Replacements in a minibinder against a VRR-NUC domain protein

The starting design is a 63-residue minibinder, mostly two helices joined by a short loop, aimed at the VRR-NUC domain-containing protein from Thiolapillus sp. Every structure and every outcome described here was computed, and none was measured at the bench.

The target chain: MRESTFEAKFGKMVKKLGGLSYKWVSPGNAGVPDRIVFFPPSTRIGETLVEGIWFVELKSTKGRLTPRQRHQHDRLRQRGARVLTLWPDTHQYVPVSLQFLKAVCLCKARMWLKVNTATTPRTKLLYADMCTSIEEVETDANN

The starting binder: MSKAEKLVDEIADTLSAIVKIGDRMDKVEENSPESKKLEEQFKKKEAIMLKNLRELLEIFKEQ

In silico complex, binder last:
Amino acid sequence: MRESTFEAKFGKMVKKLGGLSYKWVSPGNAGVPDRIVFFPPSTRIGETLVEGIWFVELKSTKGRLTPRQRHQHDRLRQRGARVLTLWPDTHQYVPVSLQFLKAVCLCKARMWLKVNTATTPRTKLLYADMCTSIEEVETDANN
Amino acid sequence: MSKAEKLVDEIADTLSAIVKIGDRMDKVEENSPESKKLEEQFKKKEAIMLKNLRELLEIFKEQ
């Protein structure tokens, strides 16, 4: 699927949920996500709460993140931004992309909390290793 | 419910199980027989969760 077709479908989904999707640029800072997306309070897709502000990169089916995009996305995440890269799904276009996002966000949120709250060194290491494994799956999604 | 929705639900359930195992591990002596058994259970659940996450990725990437 071409990126422009995906953008149109994504925009319809955001609007249907009462959200706003704005294209943005940061001059001099190449590689920032394409869009800032705002969902109203208590917004859900299925049972997943998706309310609030998201930074979203939309890719065509064969599109990949550049090294500069990966770098900028990591800088934003380190400062608490929710940054996502979405590809089209040919079976369930928007819901599957959001289901993958939901799964990654759930995993990362739970494991980051447990890394910071577990009390034994071994337990902390197990959670940290899992965080690494989840990030590898997310990186594979970018390939 | 779609296959993707089922996978997310299974991931959520498996994460809850992993957290319960980790909470137990925090309460037992490190390197004890119980700690080693809990670590094996933790890794088994982790493998299931990662497998489900990769299956969801395959659905996302399939034509």

In its modelled pose, the binder laid both helices across helical surface of the target. Helix 1 ran from the target's Q99, past L106, C107 and M111, to K114, where the binder's D23 formed a salt bridge. At the end of that helix, D26 hydrogen-bonded with the target's T119, T120 and T123. On helix 2, F42 covered L126, Y127 and M130, L50 rested on S133 and I134, and R54 paired with D140. The binder's L56 and L57 lay over F100. The site is therefore a greasy strip with charged and polar groups along its edges.

The first design combined A12E+L15V+E46K+Q63H. In the starting binder, A12 made only marginal contact with the target's L106 and R110, L15 sat against L106, C107 and M111, E46 lay on M130, and Q63 hydrogen-bonded with H91. The combination ranked worse than the start, which remained the running best. E12 now rested on L106 and K46 gained a salt bridge with the target's D129, but V15 touched only R110 and H63 grazed H91 and V96. The smaller valine's lost hydrophobic contact may have cost more than the new charge pair gave, though four replacements together cannot be separated.

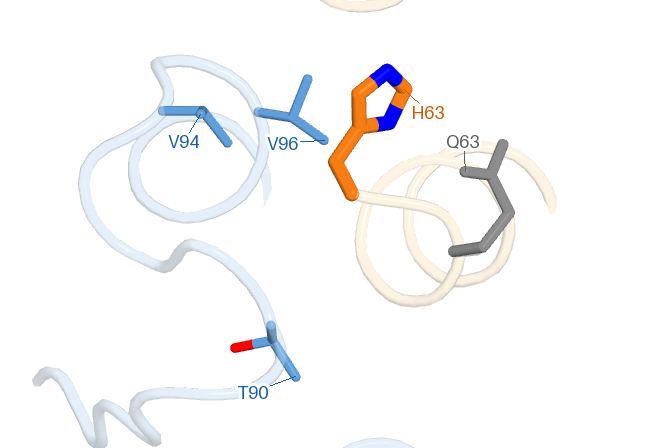
Close-up of Q63H, with the old side chain gray, the new one orange and the target's T90, V94 and V96 blue; the old binder is laid onto the new pose. These views use one predicted model apiece and draw its polar contacts as dashes; some don't hold up in repeat predictions, and the text doesn't count them.

Next came V8S+M25Y+F42M, again on the start. V8 lay against the target's Q99 and K102, M25 against L126, and F42 against L126, Y127 and M130. This was a far poorer predicted binder, so the start stayed in place. The model did not settle on a trustworthy placement, which leaves no new contacts to interpret. All three replacements altered hydrophobic side chains at the interface, and which of them mattered is unknown.

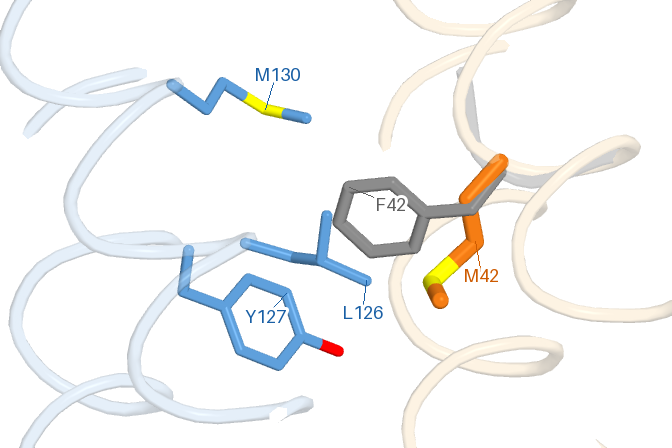
Close-up of F42M beside the target's L126, Y127 and M130, with the variant laid onto the earlier design's pose.

The following design carried S16N+V19F+E29P+E46S. S16 hydrogen-bonded with the target's R110, V19 rested on K114, E29 had no steady contact, and E46 sat on M130. It ranked better and became the running best, so all four replacements were carried forward. F19 now spread over R110, M111, K114 and Y127, while N16 only grazed R110, P29 still touched nothing steadily and S46 kept M130. The larger aromatic ring probably helped by covering more of the target, but the set was never split.

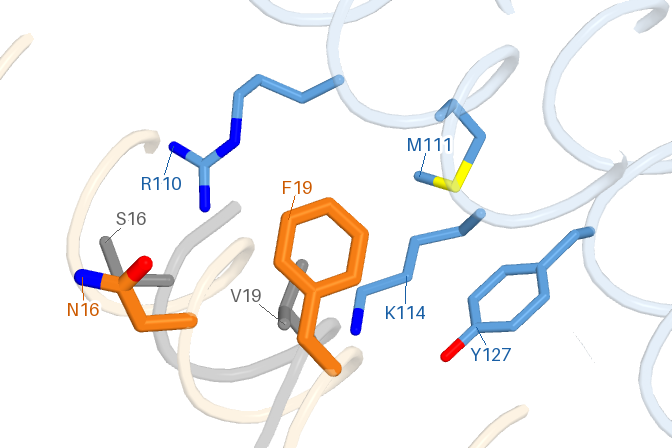
Close-up of V19F and S16N beside the target's R110, M111, K114 and Y127.

On that background, F19D+L53Y+L56F was tried. F19 had the broad contact just described, L53 lay among the target's F100, A103, V104 and V137, and L56 rested on F100. The design was expected to be a weaker binder, and the running best did not change. D19 formed a salt bridge with R110 and a hydrogen bond with Y127 but no longer touched M111. Y53 hydrogen-bonded with E138 yet lost F100 and V104, and F56 reached Q99 and A103 as well as F100. A small charged group is a plausible poor substitute for a ring beside M111, though the other two replacements may share the blame.

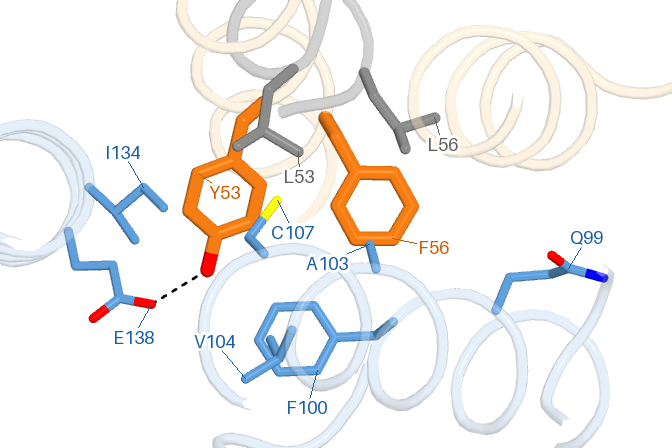
Close-up of L53Y and L56F beside the target's Q99, F100, A103, V104, C107, I134 and E138.

Then came I18V+E30Q+L53F+L56E. I18 barely met the target's Y127. E30 lay on T120, its side chain hydrogen-bonded to the backbone of R122, while L53 and L56 held their places around F100. The combination was expected to reduce affinity and was not kept. The whole binder shifted on the target. V18 reached M130, Q30 lost its hydrogen bond, F53 moved to L106, I134, V137 and E138, and E56 left F100 for K102. Glutamate's charge suits K102 but not the aromatic F100, which may have contributed to the shift.

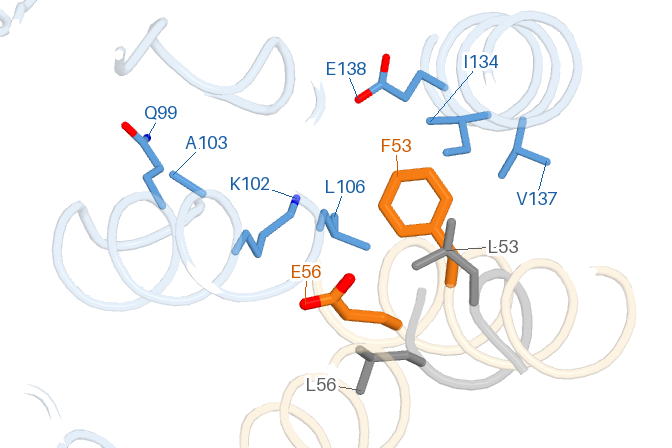
Close-up of L53F and L56E beside the target's Q99, K102, A103, L106, I134, V137 and E138.

A12M+K20A+Q41E replaced three residues that had no steady contact with the target in the running best. This design ranked better, and it took over as the running best with all three replacements. M12 now lay against the target's A103 and L106, while A20 and E41 remained without steady contact. Methionine's longer hydrophobic side chain is the likeliest source of the gain, although effects of the other two cannot be excluded.

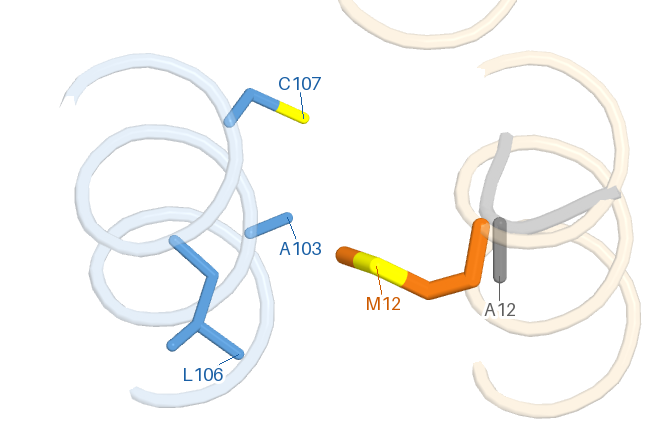
Close-up of A12M beside the target's A103, L106 and C107.

The next set was E30Y+F42Y+K43R+L57Y. E30 touched the target's T120 and the backbone of R122, F42 covered L126, Y127 and M130, K43 sat near the like-charged R122, and L57 rested on F100 and A141. Predicted binding was far worse, and the running best stood. Y30 leaned on R122 without the old hydrogen bond. Y42 bonded to the backbone of L126 but lost M130, R43 merely grazed L126, and Y57 kept its neighbors while bonding to the backbone of A141. An added hydroxyl may suit the greasy ground near M130 poorly, but the contacts do not explain so large a drop.

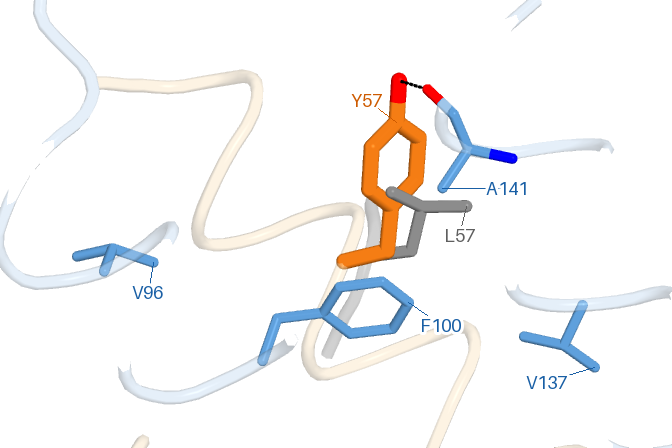
Close-up of L57Y beside the target's V96, F100, V137 and A141.

V8T+M25L+F60A followed. V8 had slight contact with the target's Q99, M25 lay on L126, and F60 rested on S97 and Q99. The trio made a better predicted binder, and all three replacements entered the running best. T8 hydrogen-bonded with Q99, which valine's side chain could not do. L25 moved onto R122, with its backbone hydrogen-bonded there, and A60 settled on V96. Elsewhere, the binder's S35 gained a hydrogen bond with R122. The new polar match at Q99 is one likely contributor among several changes.

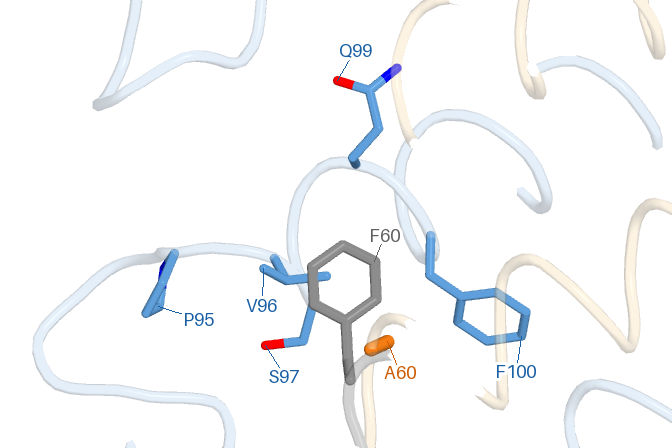
Close-up of F60A beside the target's P95, V96, S97, Q99 and F100.

P29Y+S46A+L53I came next. P29 only brushed the target's R122, S46 sat on M130, and L53 lay on F100, V104 and V137. The result was a far weaker predicted binder, and nothing was carried forward. Y29 and A46 kept essentially the old contacts, whereas I53 gave up F100, V104 and V137 for I134. Isoleucine is as greasy as leucine but differently shaped, so a poorer fit at 53 is a reasonable suspicion, not an isolated cause.

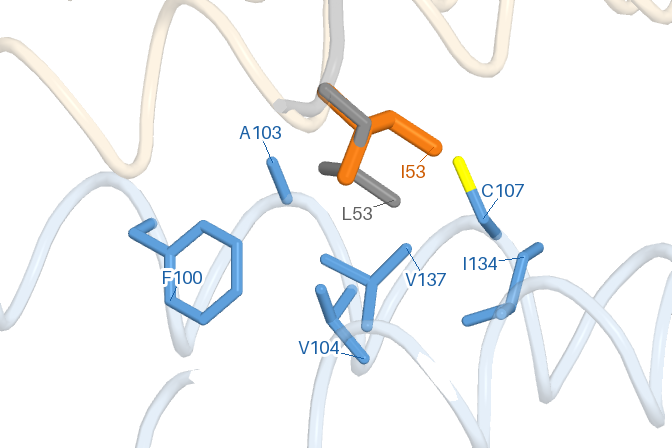
Close-up of L53I beside the target's F100, A103, V104, C107, I134 and V137.

In E5S+E39V+L56A, the residues replaced were E5, in a salt bridge with the target's R44, E39, resting on L126, and L56, resting on F100. This design ranked worse, leaving the running best as it was. S5 only grazed Q99, V39 had marginal contact with L126, and A56 still touched F100. Uncharged serine cannot pair with R44, a probable loss, though alanine's smaller surface at 56 could also have hurt.

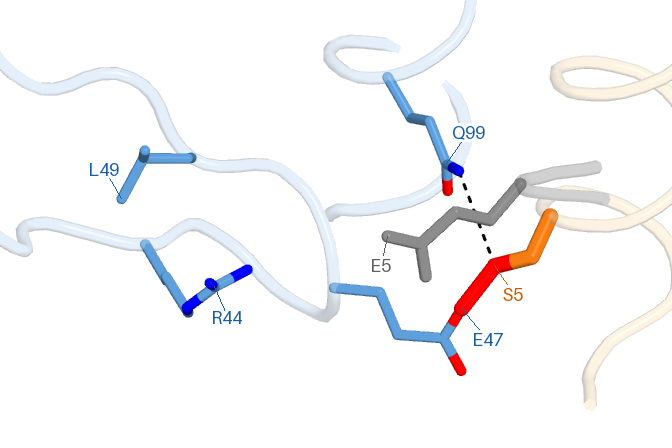
Close-up of E5S beside the target's R44, E47, L49 and Q99.

F19N+L25M+L50I+A60F altered more of the running best's core. F19 covered the target's R110, M111, K114 and Y127, L25 sat on R122, L50 touched M130, S133 and I134, and A60 lay on V96. The combination was predicted to bind far less well and was dropped. N19 hydrogen-bonded with Y127 but lost R110 and M111. M25 returned to L126, I50 kept its neighbors, and F60 touched W87, V96 and S97. Asparagine's smaller, polar side chain probably covers this surface less well than the ring, but the replacements at 25 and 60 could also have contributed.

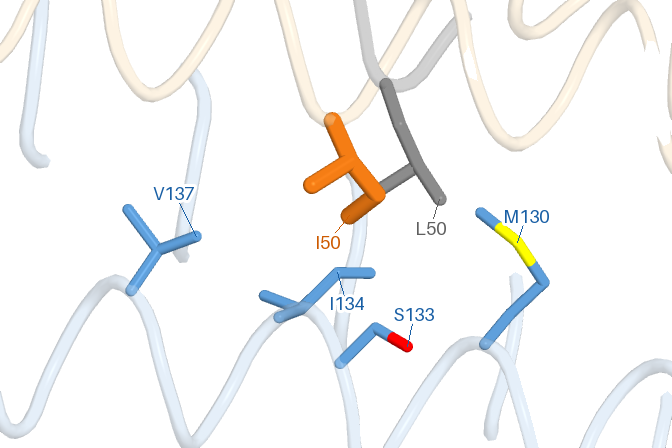
Close-up of L50I beside the target's M130, S133, I134 and V137.

Another design joined I11Y+N16K+V28S. I11 barely met the target's C107, N16 by now hydrogen-bonded with R110, and the backbone at V28 hydrogen-bonded with R122. It was a far poorer predicted binder, and the running best remained. Y11 gained F100 and V104, and S28 added a hydrogen bond to R122, yet K16 had no steady contact. The binder's E5 and T8 also lost their bonds with R44 and Q99. Lysine's positive charge is a likely mismatch for R110.

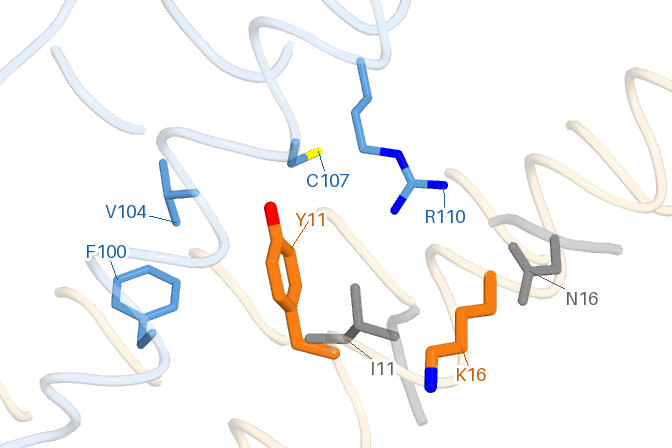
Close-up of I11Y and N16K beside the target's F100, V104, C107 and R110.

I11V+F19I+L50H+L57R was built on the same background. I11 and F19 had the contacts already described, L50 lay on the target's M130, S133 and I134, and L57 on F100 and A141. Affinity was expected to fall sharply, and the design was set aside. V11 still grazed C107, I19 lost Y127, and H50 lost M130 and I134. R57 formed a salt bridge with D140, but the binder's R54 lost its own to the same residue. That trade may explain why the added charge brought no visible benefit.

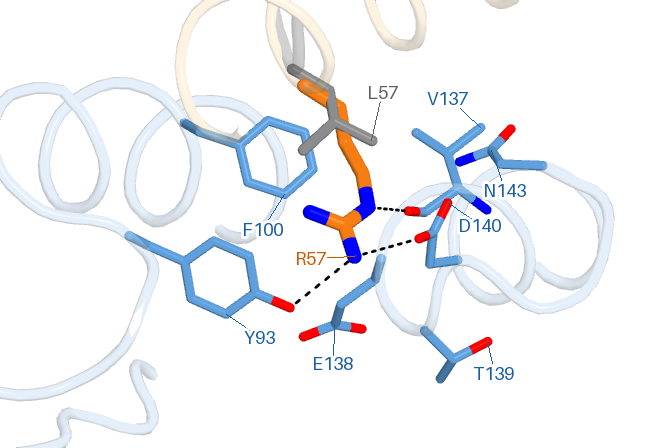
Close-up of L57R beside the target's Y93, F100, V137, E138, T139, D140 and N143.

F19L+L25I+L53F exchanged hydrophobic residues for others. F19 covered the target's R110 to Y127 stretch, L25 sat on R122, and L53 lay on F100, V104 and V137. The design ranked far worse, so the running best held. L19 lost M111, I25 moved from R122 to L126, and F53 lost V137 while reaching A103, C107 and I134. Losing the ring at 19 may have mattered, but the broader contact at 53 shows that contacts alone do not account for the result.

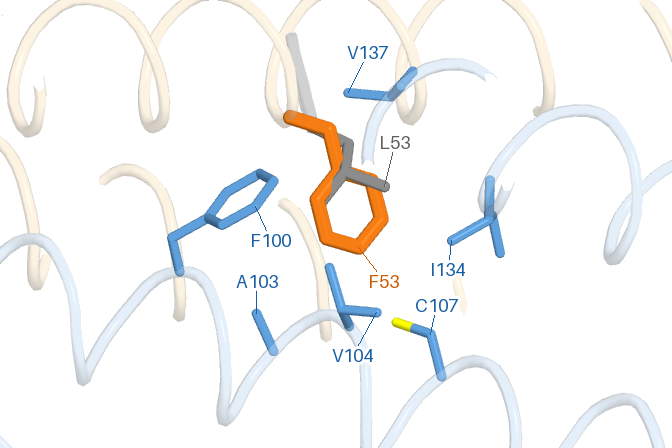
Close-up of L53F beside the target's F100, A103, V104, C107, I134 and V137.

With F19I+G22H+L53Y+R54E, the residues giving way included G22, which had faint contact with the target's T123 and Y127, and R54, which lay on V137 and paired with D140. F19 and L53 had their usual neighbors. Predicted binding dropped by a large margin, and the running best was unchanged. No dependable pose emerged, so new contacts cannot be described. Glutamate at 54 would have put a negative charge where a positive one had met D140, a plausible but unisolated problem.

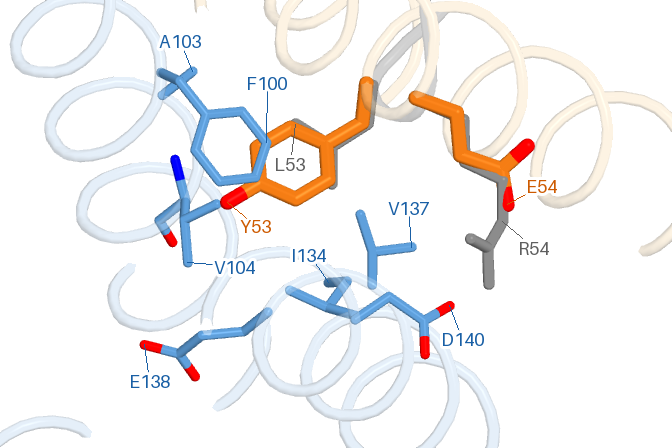
Close-up of L53Y and R54E beside the target's F100, A103, V104, I134, V137, E138 and D140, with the variant laid onto the earlier design's pose.

M12R+L25F+V28E+F42M was also tested. M12 rested on the target's L106, L25 on R122, the backbone at V28 hydrogen-bonded with R122, and F42 covered L126, Y127 and M130. It came out as a weaker predicted binder, and the running best stayed. R12 only skimmed R110, F25 held R122 and added T123, E28 kept the backbone bond, and M42 touched the same residues as F42. Placing arginine near R110 swaps a greasy contact for like charges, a likely cost.

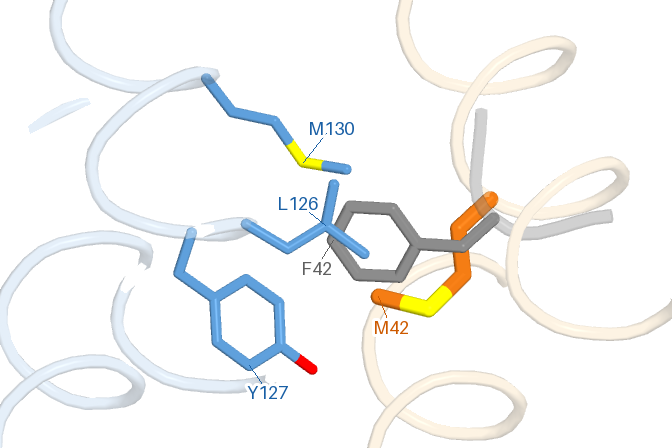
Close-up of F42M beside the target's L126, Y127 and M130.

D26S+R54I+L56F+K61R changed the edges of the site. D26 hydrogen-bonded with the target's T119, T120 and T123, R54 paired with D140, L56 lay on F100, and K61 grazed D140. The design ranked far worse and was not adopted. S26 kept only faint contact with the threonine loop, and I54 kept V137 without the salt bridge. F56 spread onto Q99 and A103, and R61 gained a salt bridge with D140. The shorter, uncharged serine probably could not replace aspartate's hydrogen bonds.

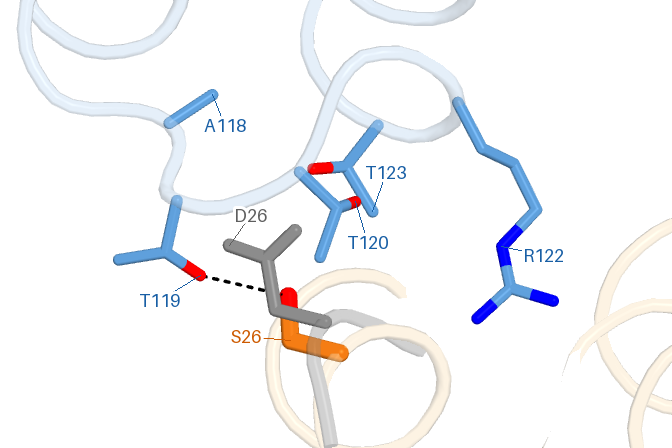
Close-up of D26S beside the target's A118, T119, T120, R122 and T123.

The overall best was therefore the design that arose with V8T+M25L+F60A, which also carried S16N+V19F+E29P+E46S and A12M+K20A+Q41E. It was computed to be a far stronger binder than the start, with a confidently modelled interface.

The final binder: MSKAEKLTDEIMDTLNAIFAIGDRLDKVPENSPESKKLEEEFKKKSAIMLKNLRELLEIAKEQ

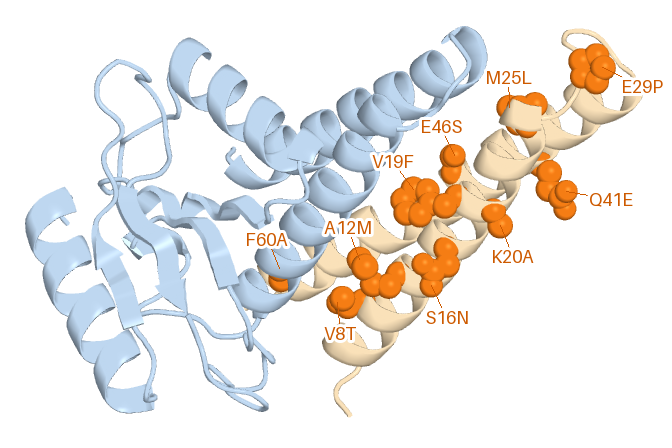
The whole final complex, with the target pale blue, the binder pale orange and the side chains that differ from the start shown as orange spheres.

What this target wants, according to the predictions, is a greasy two-helix face with polar groups matched at its edges. At binder position 19 they favor phenylalanine over R110, M111, K114 and Y127; aspartate, asparagine, isoleucine and leucine all appeared in poorer designs. Position 12 favors methionine against L106, while glutamate and arginine there came with losses. Leucines at 50, 53, 56 and 57 suit the strip from F100 to I134 and A141. No substitute at these positions ranked better, even when it touched more of the target, but none was tested alone. Phenylalanine at 42 also appears worth keeping over L126, Y127 and M130, with the same caution.

At the edges, the predictions favor aspartate at 26 for the threonine loop, glutamate at 5 for R44, arginine at 54 for D140, and threonine at 8 for Q99. Leucine at 25 and alanine at 60 arrived together in a better design, and undoing both came with a worse one, so they are reasonable but unproven choices. What to avoid is positive charge facing R110, loss of the D140 partner, and trading a well-seated hydrophobic side chain for a new polar bond. Since every design changed several residues at once, each of these preferences would be best checked with single replacements.